# Substitutions in a minibinder against a Vibrio OmpA family protein

The starting design is an 85-residue helical minibinder that rests its first and third helices against an OmpA family protein from Vibrio. All structures and binding changes described here are computed predictions rather than experimental observations.

Target sequence: VSDIYALLNIDNQFAVDSAEIHPKYMGHLAEAAYILRDHPNLSLVVTGHADATGTPDYNQKLAQARAEQVKRYLTVFGITSERVTTKSVGDNLPLYEGETSAVRLTNRRVSIEVISPNSDSDSSINRNPTAGGAL

Starting binder sequence: LNYYEASRVLLLPYEGMISNINNAIRAAEKDPEKVKKLKKIRKRFKKHNRKSARRLKKGEDFDEILIEAFNEAFKVLDEIEAILQ

This is the structural model for those sequences.
């Protein structure tokens, strides 16, 4: 789970004014999809972000397009669309404040939340790290 | 991307797309004409994937090969959706 988080929440996912995924991020999506296949109960919330350089409406649409593009790639990898929810916050949740090129590059992203509402094998209660677990 | 990374990225879309197409065939099982179309798409997709793998082996541009492979996969997803409407 944390491996998916680390793989997908990186800098430099998108170019300015673009929903095109950088080739480096394609590899990260492939690795995340591999992990997601092994954990069929996991779902993702993909939230799109944009820097503050455009109008709010433009930034909202661009952020949504970024989230949707990530979802398209995951669908190609066999992750059903029901497992991936897209949202857009535009430029309302900057990772960093400011207008420098480095800040803008960092804010041009999707962010990933991994949702595990209930595991089929919730027998993990039996695998509590205490020695008293039966397994 | 190096050759090993590109090969891995090509393999996962293949496996995922075959699963997507097979699921679509099951969803359309009561309509033989839709099943026939979906099986034809599956055959075309497998052929495209074999071509992509040969191009990687020849050392052609890895980024270009992967972009074209994903574009074919996106096209197949759109075709599935249109058939299952």
């Amino acid at each position: 789970v944390s491996d998916i988080y680390a793989l997908l929440n990186i800098d430099n996912q998108f170019a300015v004014d673009s929903a095109e995924i950088h080739p480096k991020y394609m590899g990260h999506l492939a690795e995340a999809a591999y992990i997601l296949r092994d954990h069929p109960n996991l779902s993702l919330v993909v939230t799109g972000h944009a820097d503050a350089t455009g109008t709010p409406d433009y930034n909202q649409k661009l952020a949504q397009a970024r989230a949707e593009q990530v979802k398209r790639y995951l669908t190609v990898f066999g992750i059903t669309s029901e497992r991936v929810t897209t949202k857009s916050v535009g430029d309302n949740l900057p990772l960093y404040e400011g207008e420098t090129s480095a800040v803008r590059l960092t804010n041009r992203r999707v962010s990933i939340e991994v949702i595990s509402p209930n595991s089929d094998s919730d027998s993990s209660i039996n695998r509590n790290p205490t020695a008293g677990g039966a397994l | 991307l190096n050759y090993y990374e590109a090969s891995r990225v090509l393999l996962l879309p293949y496996e995922g797309m075959i699963s997507n197409i097979n699921n679509a065939i099951r969803a359309a099982e009561k309509d033989p004409e839709k099943v026939k179309k979906l099986k034809k798409i599956r055959k075309r997709f497998k052929k495209h994937n074999r071509k992509s793998a040969r191009r990687l082996k020849k050392g052609e541009d890895f980024d270009e090969i992967l972009i074209e492979a994903f574009n074919e996969a996106f096209k197949v997803l759109d075709e599935i959706e249109a058939i299952l409407q």

The site is mostly helical and centres on the target's Tyr73, Val76 and Phe77. From binder helix 1, Leu12 lies against target Ala30, Tyr34 and Phe77, and Pro13 also meets Phe77. Binder Met17 touches target Val76 and shares a backbone hydrogen bond with it, while binder Asn20 hydrogen-bonds to the backbone of target Thr75. Salt bridges join binder Arg8 to target Glu31 and binder Glu15 to target Arg37.

From helix 3, binder Phe70 covers target Tyr73, Val76 and Phe77, and binder Phe74 covers target Arg72, Tyr73 and Val76. The binder's Ala73 and Leu77 also reach target Val76, and its Asp63 rests on target Pro23.

## 1. Leu1 to Gln and Leu12 to Lys

Changing binder Leu1 to Gln and Leu12 to Lys gives a predicted loss against the starting design. Position 1 has no stable contact in either form. Lys12 still meets target Ala30 and Phe77 but leaves Tyr34, and the salt bridge from binder Glu15 to target Arg37 disappears, although binder Leu66 gains target Met26. A positive charge may suit this hydrophobic patch near an arginine poorly, but the two substitutions are not separated.

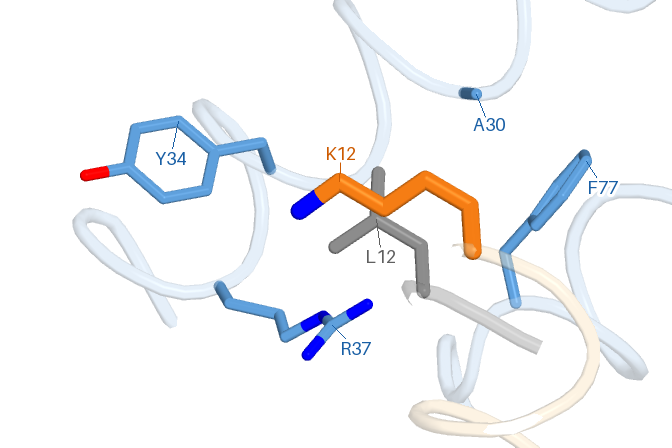
Binder Leu12 to Lys, with the old side chain in gray, the new one in orange, and target Ala30, Tyr34, Arg37 and Phe77 in blue. Each close-up shows one of several predicted models, with close polar atoms joined by dashes; a bond that most other predictions lack is treated as absent in the text.

## 2. Gly16 to Ala

Binder Gly16 to Ala, in helix 1, is predicted to destabilize the complex. Glycine only grazes target Arg37, Val76, Phe77 and Gly78. Alanine makes contact with Phe77, but the binder loses the Glu15 salt bridge and the hydrogen bonds made by Met17 and Asn20. Even a methyl group probably keeps the helix from approaching closely enough. The starting design stays.

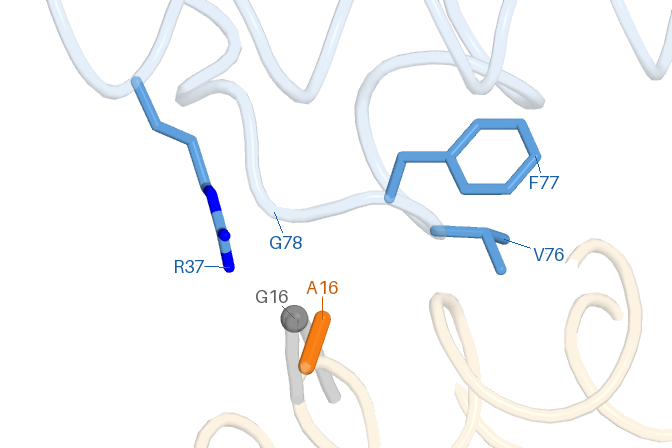
Binder Gly16 to Ala, beside target Arg37, Val76, Phe77 and Gly78.

## 3. Pro13 to Leu and Asn20 to Tyr

Together, binder Pro13 to Leu and Asn20 to Tyr bring a predicted gain. Leu13 rests on target Val76, whereas proline met Phe77. Tyr20 gives up the hydrogen bond to target Thr75 and hardly reaches that residue, and binder Leu1 now touches target Pro23. Leucine may help by offering more hydrophobic surface and a better helical backbone than proline, though the credit belongs to the pair. Both substitutions are carried forward.

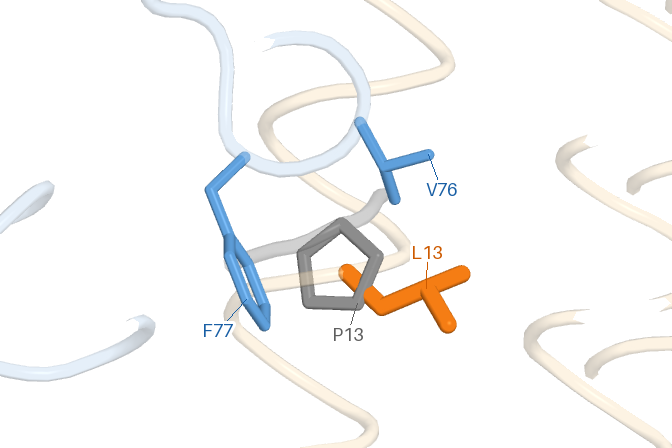
Binder Pro13 to Leu, with target Val76 and Phe77.

## 4. Glu15 to Gln and Met17 to Lys

The variant with binder Glu15 to Gln and Met17 to Lys shows a large predicted loss against the best design so far. It cannot be placed reliably on the target, so its contacts are unknown. Glutamine lacks the charge that paired with target Arg37, and lysine puts a charge where methionine lay against target Val76. Either could be responsible.

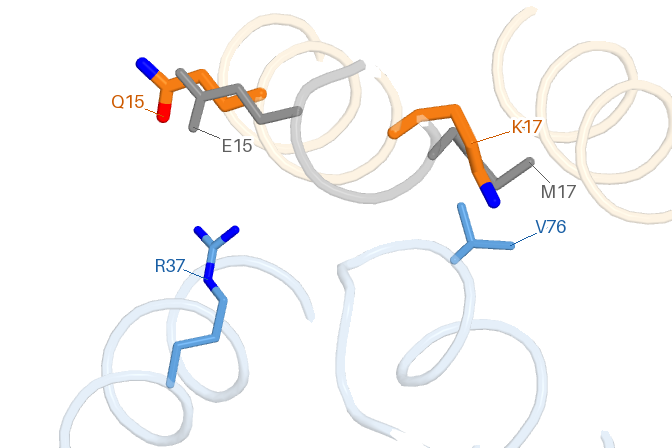
Binder Glu15 to Gln and Met17 to Lys, with target Arg37 and Val76.

## 5. Val9 to Met and Tyr20 to Lys

Binder Val9 to Met with Tyr20 to Lys is predicted to destabilize the complex. Valine only brushes target Gly27, Ala30 and Phe77, whereas the longer methionine settles against Met26 and Gly27. Lys20 also makes fuller contact with target Thr75 than tyrosine does. The added contacts do not explain the loss, and neither substitution is kept.

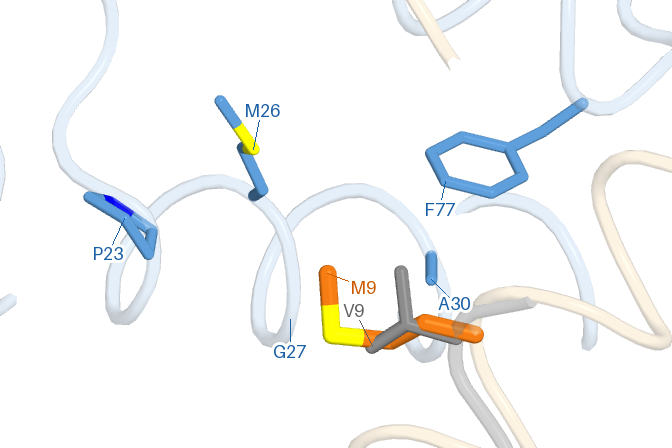
Binder Val9 to Met, among target Pro23, Met26, Gly27, Ala30 and Phe77.

## 6. Ile67 to Phe

In helix 3, binder Ile67 to Phe is predicted to stabilize the complex. Isoleucine scarcely reaches target Pro23 and Met26, but phenylalanine lies against both and extends to Glu20. The neighbouring binder Leu66 also gains contact with Met26. The longer, flat ring seems to fill space that the branched side chain leaves open. This variant becomes the best design so far.

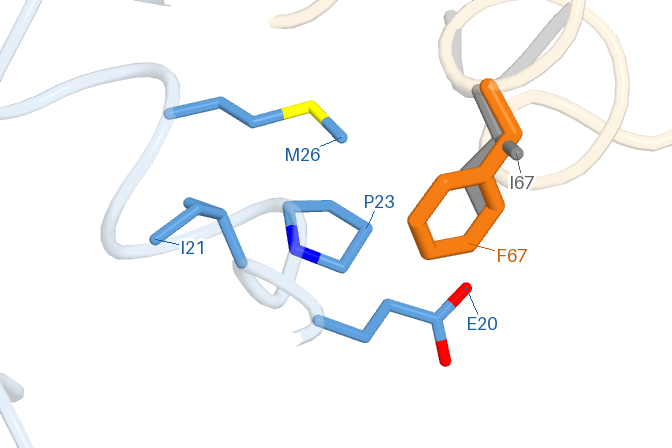
Binder Ile67 to Phe, facing target Glu20, Ile21, Pro23 and Met26.

## 7. Phe67 to Met

Taking binder Phe67 to Met produces a predicted loss. Methionine keeps target Met26 but gives up Glu20 and Pro23, and binder Leu66 loses its contact with Met26. Hydrophobic character alone appears insufficient here, perhaps because a slender, flexible chain covers less of this surface than a ring. Phe67 stays.

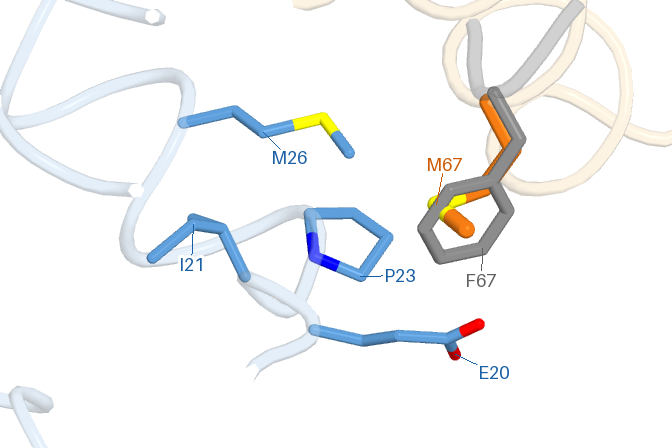
Binder Phe67 to Met, facing target Glu20, Ile21, Pro23 and Met26.

## 8. Leu12 to Tyr and Phe74 to Met

Combining binder Leu12 to Tyr with Phe74 to Met is predicted to destabilize the complex strongly. Tyr12 holds target Ala30 and Tyr34 but leaves Phe77, and Met74 holds target Arg72 but leaves Tyr73 and Val76. Binder Val9 and Leu13 pick up Phe77, while target Met26 loses binder Val9, Leu66 and Phe70. Disturbing the packing of both helices at once may account for the size of the loss.

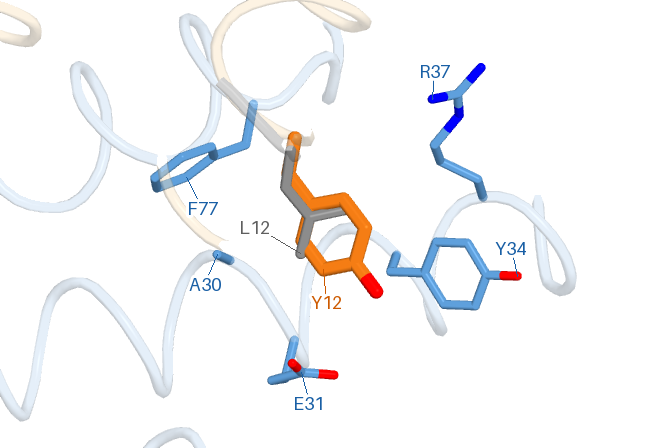
Binder Leu12 to Tyr, with target Ala30, Glu31, Tyr34, Arg37 and Phe77.

## 9. Phe67 to Ile and Phe74 to Leu

For binder Phe67 to Ile and Phe74 to Leu, the result is a predicted loss. Ile67 touches target Pro23 and Met26 without reaching Glu20, and binder Val9 and Leu66 come away from Met26. Leu74 meets target Arg72 and Tyr73, with a backbone hydrogen bond to Arg72, but misses Val76. The change at 67 reverses the predicted gain of variant 6, so the cost of Leu74 itself is uncertain.

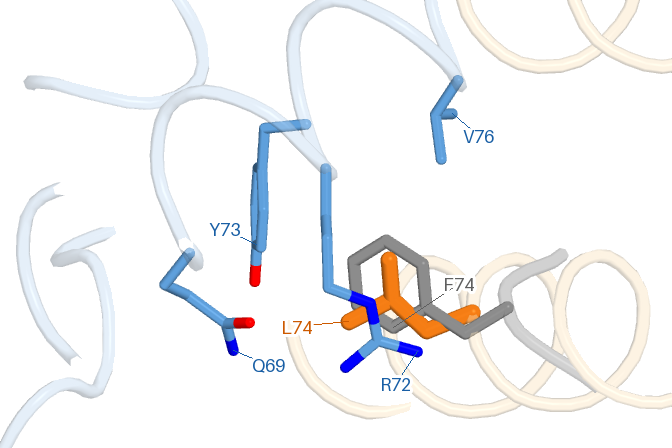
Binder Phe74 to Leu, beside target Gln69, Arg72, Tyr73 and Val76.

## 10. Phe70 to Val and Phe74 to Trp

Binder Phe70 to Val and Phe74 to Trp leave predicted binding essentially unchanged. In the best design so far, Phe70 spans target Met26, Tyr73, Val76 and Phe77, of which valine retains only Tyr73. Trp74 preserves the old ring's contacts, adds target Gln69 and hydrogen-bonds to the backbone of target Arg72. Binder Val9 and Leu13 take over Phe77 as Leu12 leaves it. These additions may offset the smaller side chain at 70, but the variant is not carried forward.

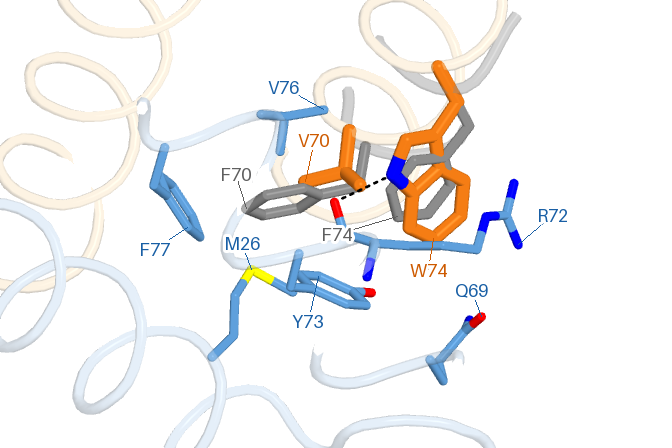
Binder Phe70 to Val and Phe74 to Trp, with target Met26, Gln69, Arg72, Tyr73, Val76 and Phe77.

## 11. Phe74 to Glu

On its own, binder Phe74 to Glu causes a large predicted loss. Glutamate hydrogen-bonds to target Gln69 but abandons the packing against Arg72, Tyr73 and Val76, and binder Leu12 loses target Tyr34. No salt bridge forms with the nearby Arg72. This part of the target seems to call for a broad nonpolar surface much more than for a complementary charge.

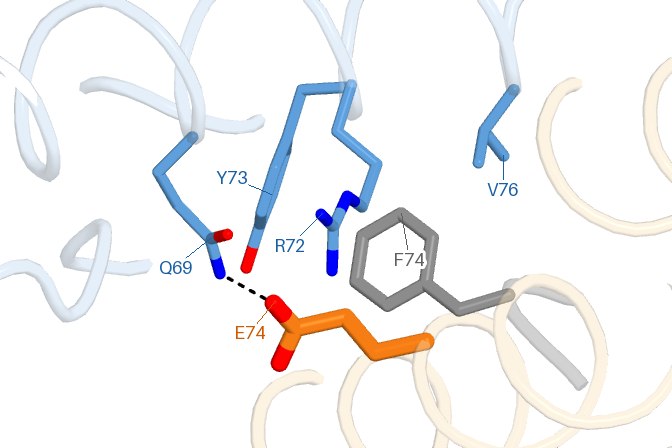
Binder Phe74 to Glu, beside target Gln69, Arg72, Tyr73 and Val76.

## 12. Phe70 to Ser and Asp78 to Gly

With binder Phe70 to Ser and Asp78 to Gly, predicted stability stays about level. Ser70 touches only target Tyr73, and Gly78 drops the aspartate's marginal contact with target Arg72. As in variant 10, binder Val9 and Leu13 meet target Phe77 while Leu12 releases it. This repacking may be why the large ring at 70 can be spared. The best design so far is unchanged.

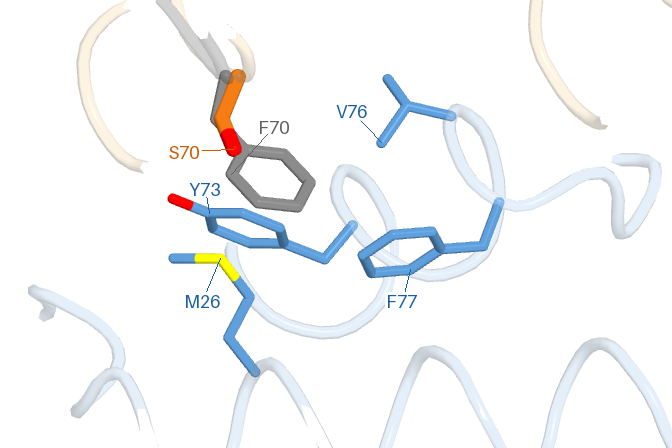
Binder Phe70 to Ser, with target Met26, Tyr73, Val76 and Phe77.

## 13. Asp63 to Tyr and Phe70 to Gln

Binder Asp63 to Tyr plus Phe70 to Gln is predicted to destabilize the complex severely. No trustworthy arrangement of the two proteins emerges, so the cause is uncertain. Tyrosine may be too bulky where aspartate rested on target Pro23. Glutamine may also push a polar amide into the hydrophobic centre, further than the short serine could reach.

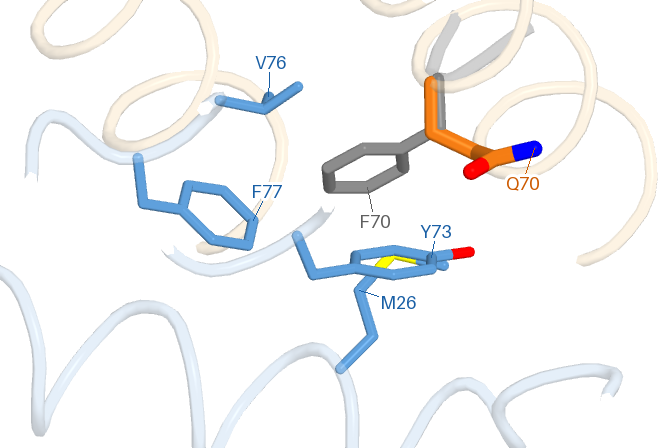
Binder Phe70 to Gln, with target Met26, Tyr73, Val76 and Phe77.

## 14. Asp63 to Trp

Changing binder Asp63 to Trp gives a predicted loss. Tryptophan still lies on target Pro23, but binder Leu1 loses that residue and binder Phe67 loses target Met26. A new contact between binder Tyr20 and target Thr75 does not make up the difference. The large indole plausibly crowds its neighbours around Pro23, which would also fit the result with tyrosine. Asp63 stays.

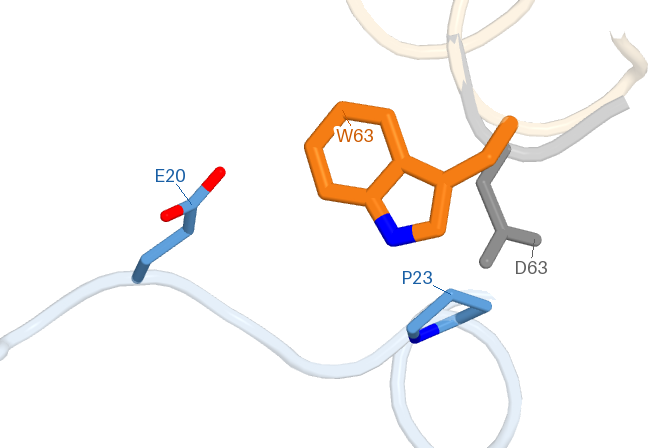
Binder Asp63 to Trp, near target Glu20 and Pro23.

## 15. Leu1 to Gln and Ala73 to Gly

Pairing binder Leu1 to Gln with Ala73 to Gly is predicted to destabilize the complex. Gln1 finds no lasting partner where leucine touched target Pro23. Binder Gly73 only skims target Val76, which alanine's methyl group rested against, and binder Val9 loses target Met26. Glycine may cost both packing and helix rigidity, though this comparison cannot divide the loss between the substitutions.

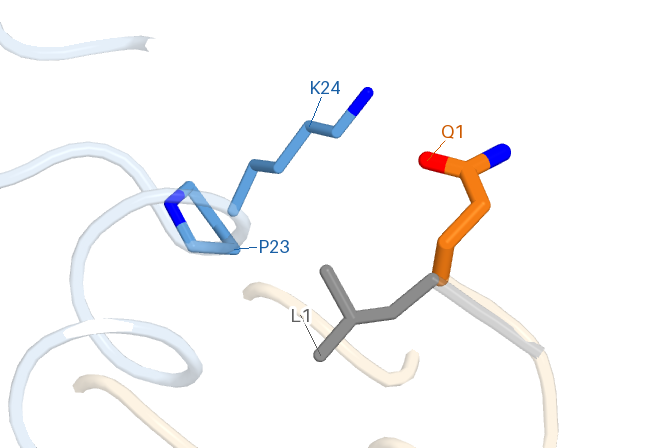
Binder Leu1 to Gln, near target Pro23 and Lys24.

## 16. Leu13 to Asn and Gly16 to Ser

Binder Leu13 to Asn and Gly16 to Ser lead to a large predicted loss. The modelled placement is too uncertain to assign contacts. Asparagine removes a hydrophobic partner of target Val76, and serine adds a side chain where glycine passes close to target Val76, Phe77 and Gly78. Crowding at 16 would agree with variant 2, but both substitutions may contribute.

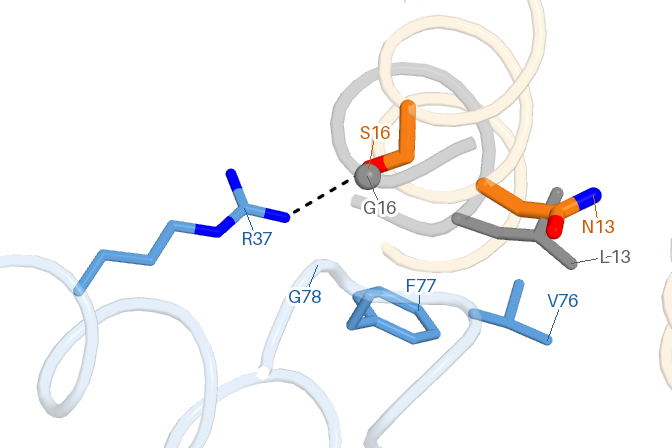
Binder Leu13 to Asn and Gly16 to Ser, with target Arg37, Val76, Phe77 and Gly78.

## 17. Leu1 to Gln and Ala73 to Ser

Pairing binder Leu1 to Gln with Ala73 to Ser is predicted to stabilize the complex. Gln1 keeps leucine's contact with target Pro23 and adds a hydrogen bond to its backbone. Binder Ser73 stays against target Val76, and binder Val9 shifts from target Met26 to Phe77.

This variant differs from variant 15 only at position 73, so serine is favored over glycine there, perhaps because it preserves the Val76 contact. Which substitution supplies the gain over Leu1 and Ala73 is unresolved, and the Gln1 hydrogen bond is absent in variants 1 and 15. Both substitutions are kept.

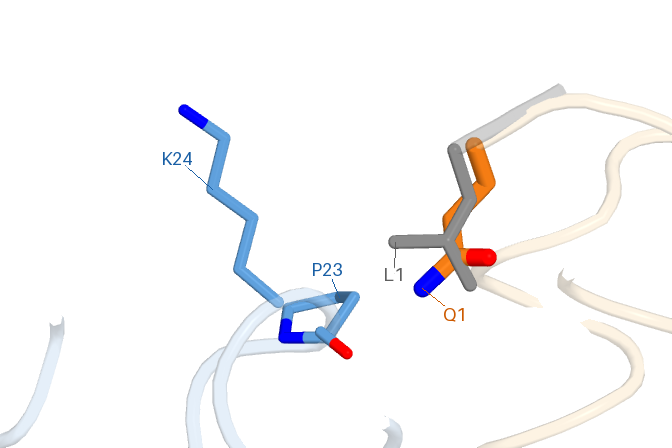
Binder Leu1 to Gln, beside target Pro23 and Lys24.

## The final design

Variant 17 is the best design overall, with this sequence: QNYYEASRVLLLLYEGMISYINNAIRAAEKDPEKVKKLKKIRKRFKKHNRKSARRLKKGEDFDEILFEAFNESFKVLDEIEAILQ

It carries Leu1 to Gln, Pro13 to Leu, Asn20 to Tyr, Ile67 to Phe and Ala73 to Ser, which together give a large predicted gain over the start. Its interface is modelled with confidence, retains the original salt bridges, and includes another between binder Asp78 and target Arg72.

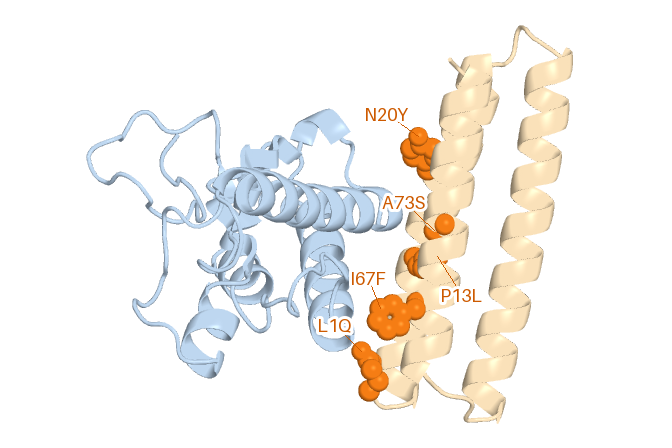
The final complex, with the target in pale blue, the binder in pale orange, and side chains that differ from the start as orange spheres.

## What this target wants from a binder

The predictions favor hydrophobic cover over target Tyr73, Val76 and Phe77, extended toward Pro23 and Met26. The clearest evidence is on binder helix 3. At position 67, phenylalanine outperforms isoleucine and methionine. At 74, an aromatic ring is favored and glutamate brings a large predicted loss. Position 70 is more forgiving despite its central location: valine and serine are each tolerated alongside a second substitution, although the variant with glutamine is not.

On binder helix 1, the favored designs have leucine at 12 and 13, methionine at 17, and Arg8 and Glu15 opposite target Glu31 and Arg37. This evidence comes from paired substitutions and, for Arg8, from contacts alone. Glycine is preferred at 16, probably because it lets the binder backbone approach and hydrogen-bond to target Val76. Elsewhere on the binder, Gln1 and Ser73 are favored as a pair.

The predictions argue against adding a side chain at binder position 16, placing a bulky aromatic at 63, or putting a negative charge at 74. More tentatively, they disfavor glycine at 73 and charged or polar replacements for the hydrophobic residues at 12, 13 and 17.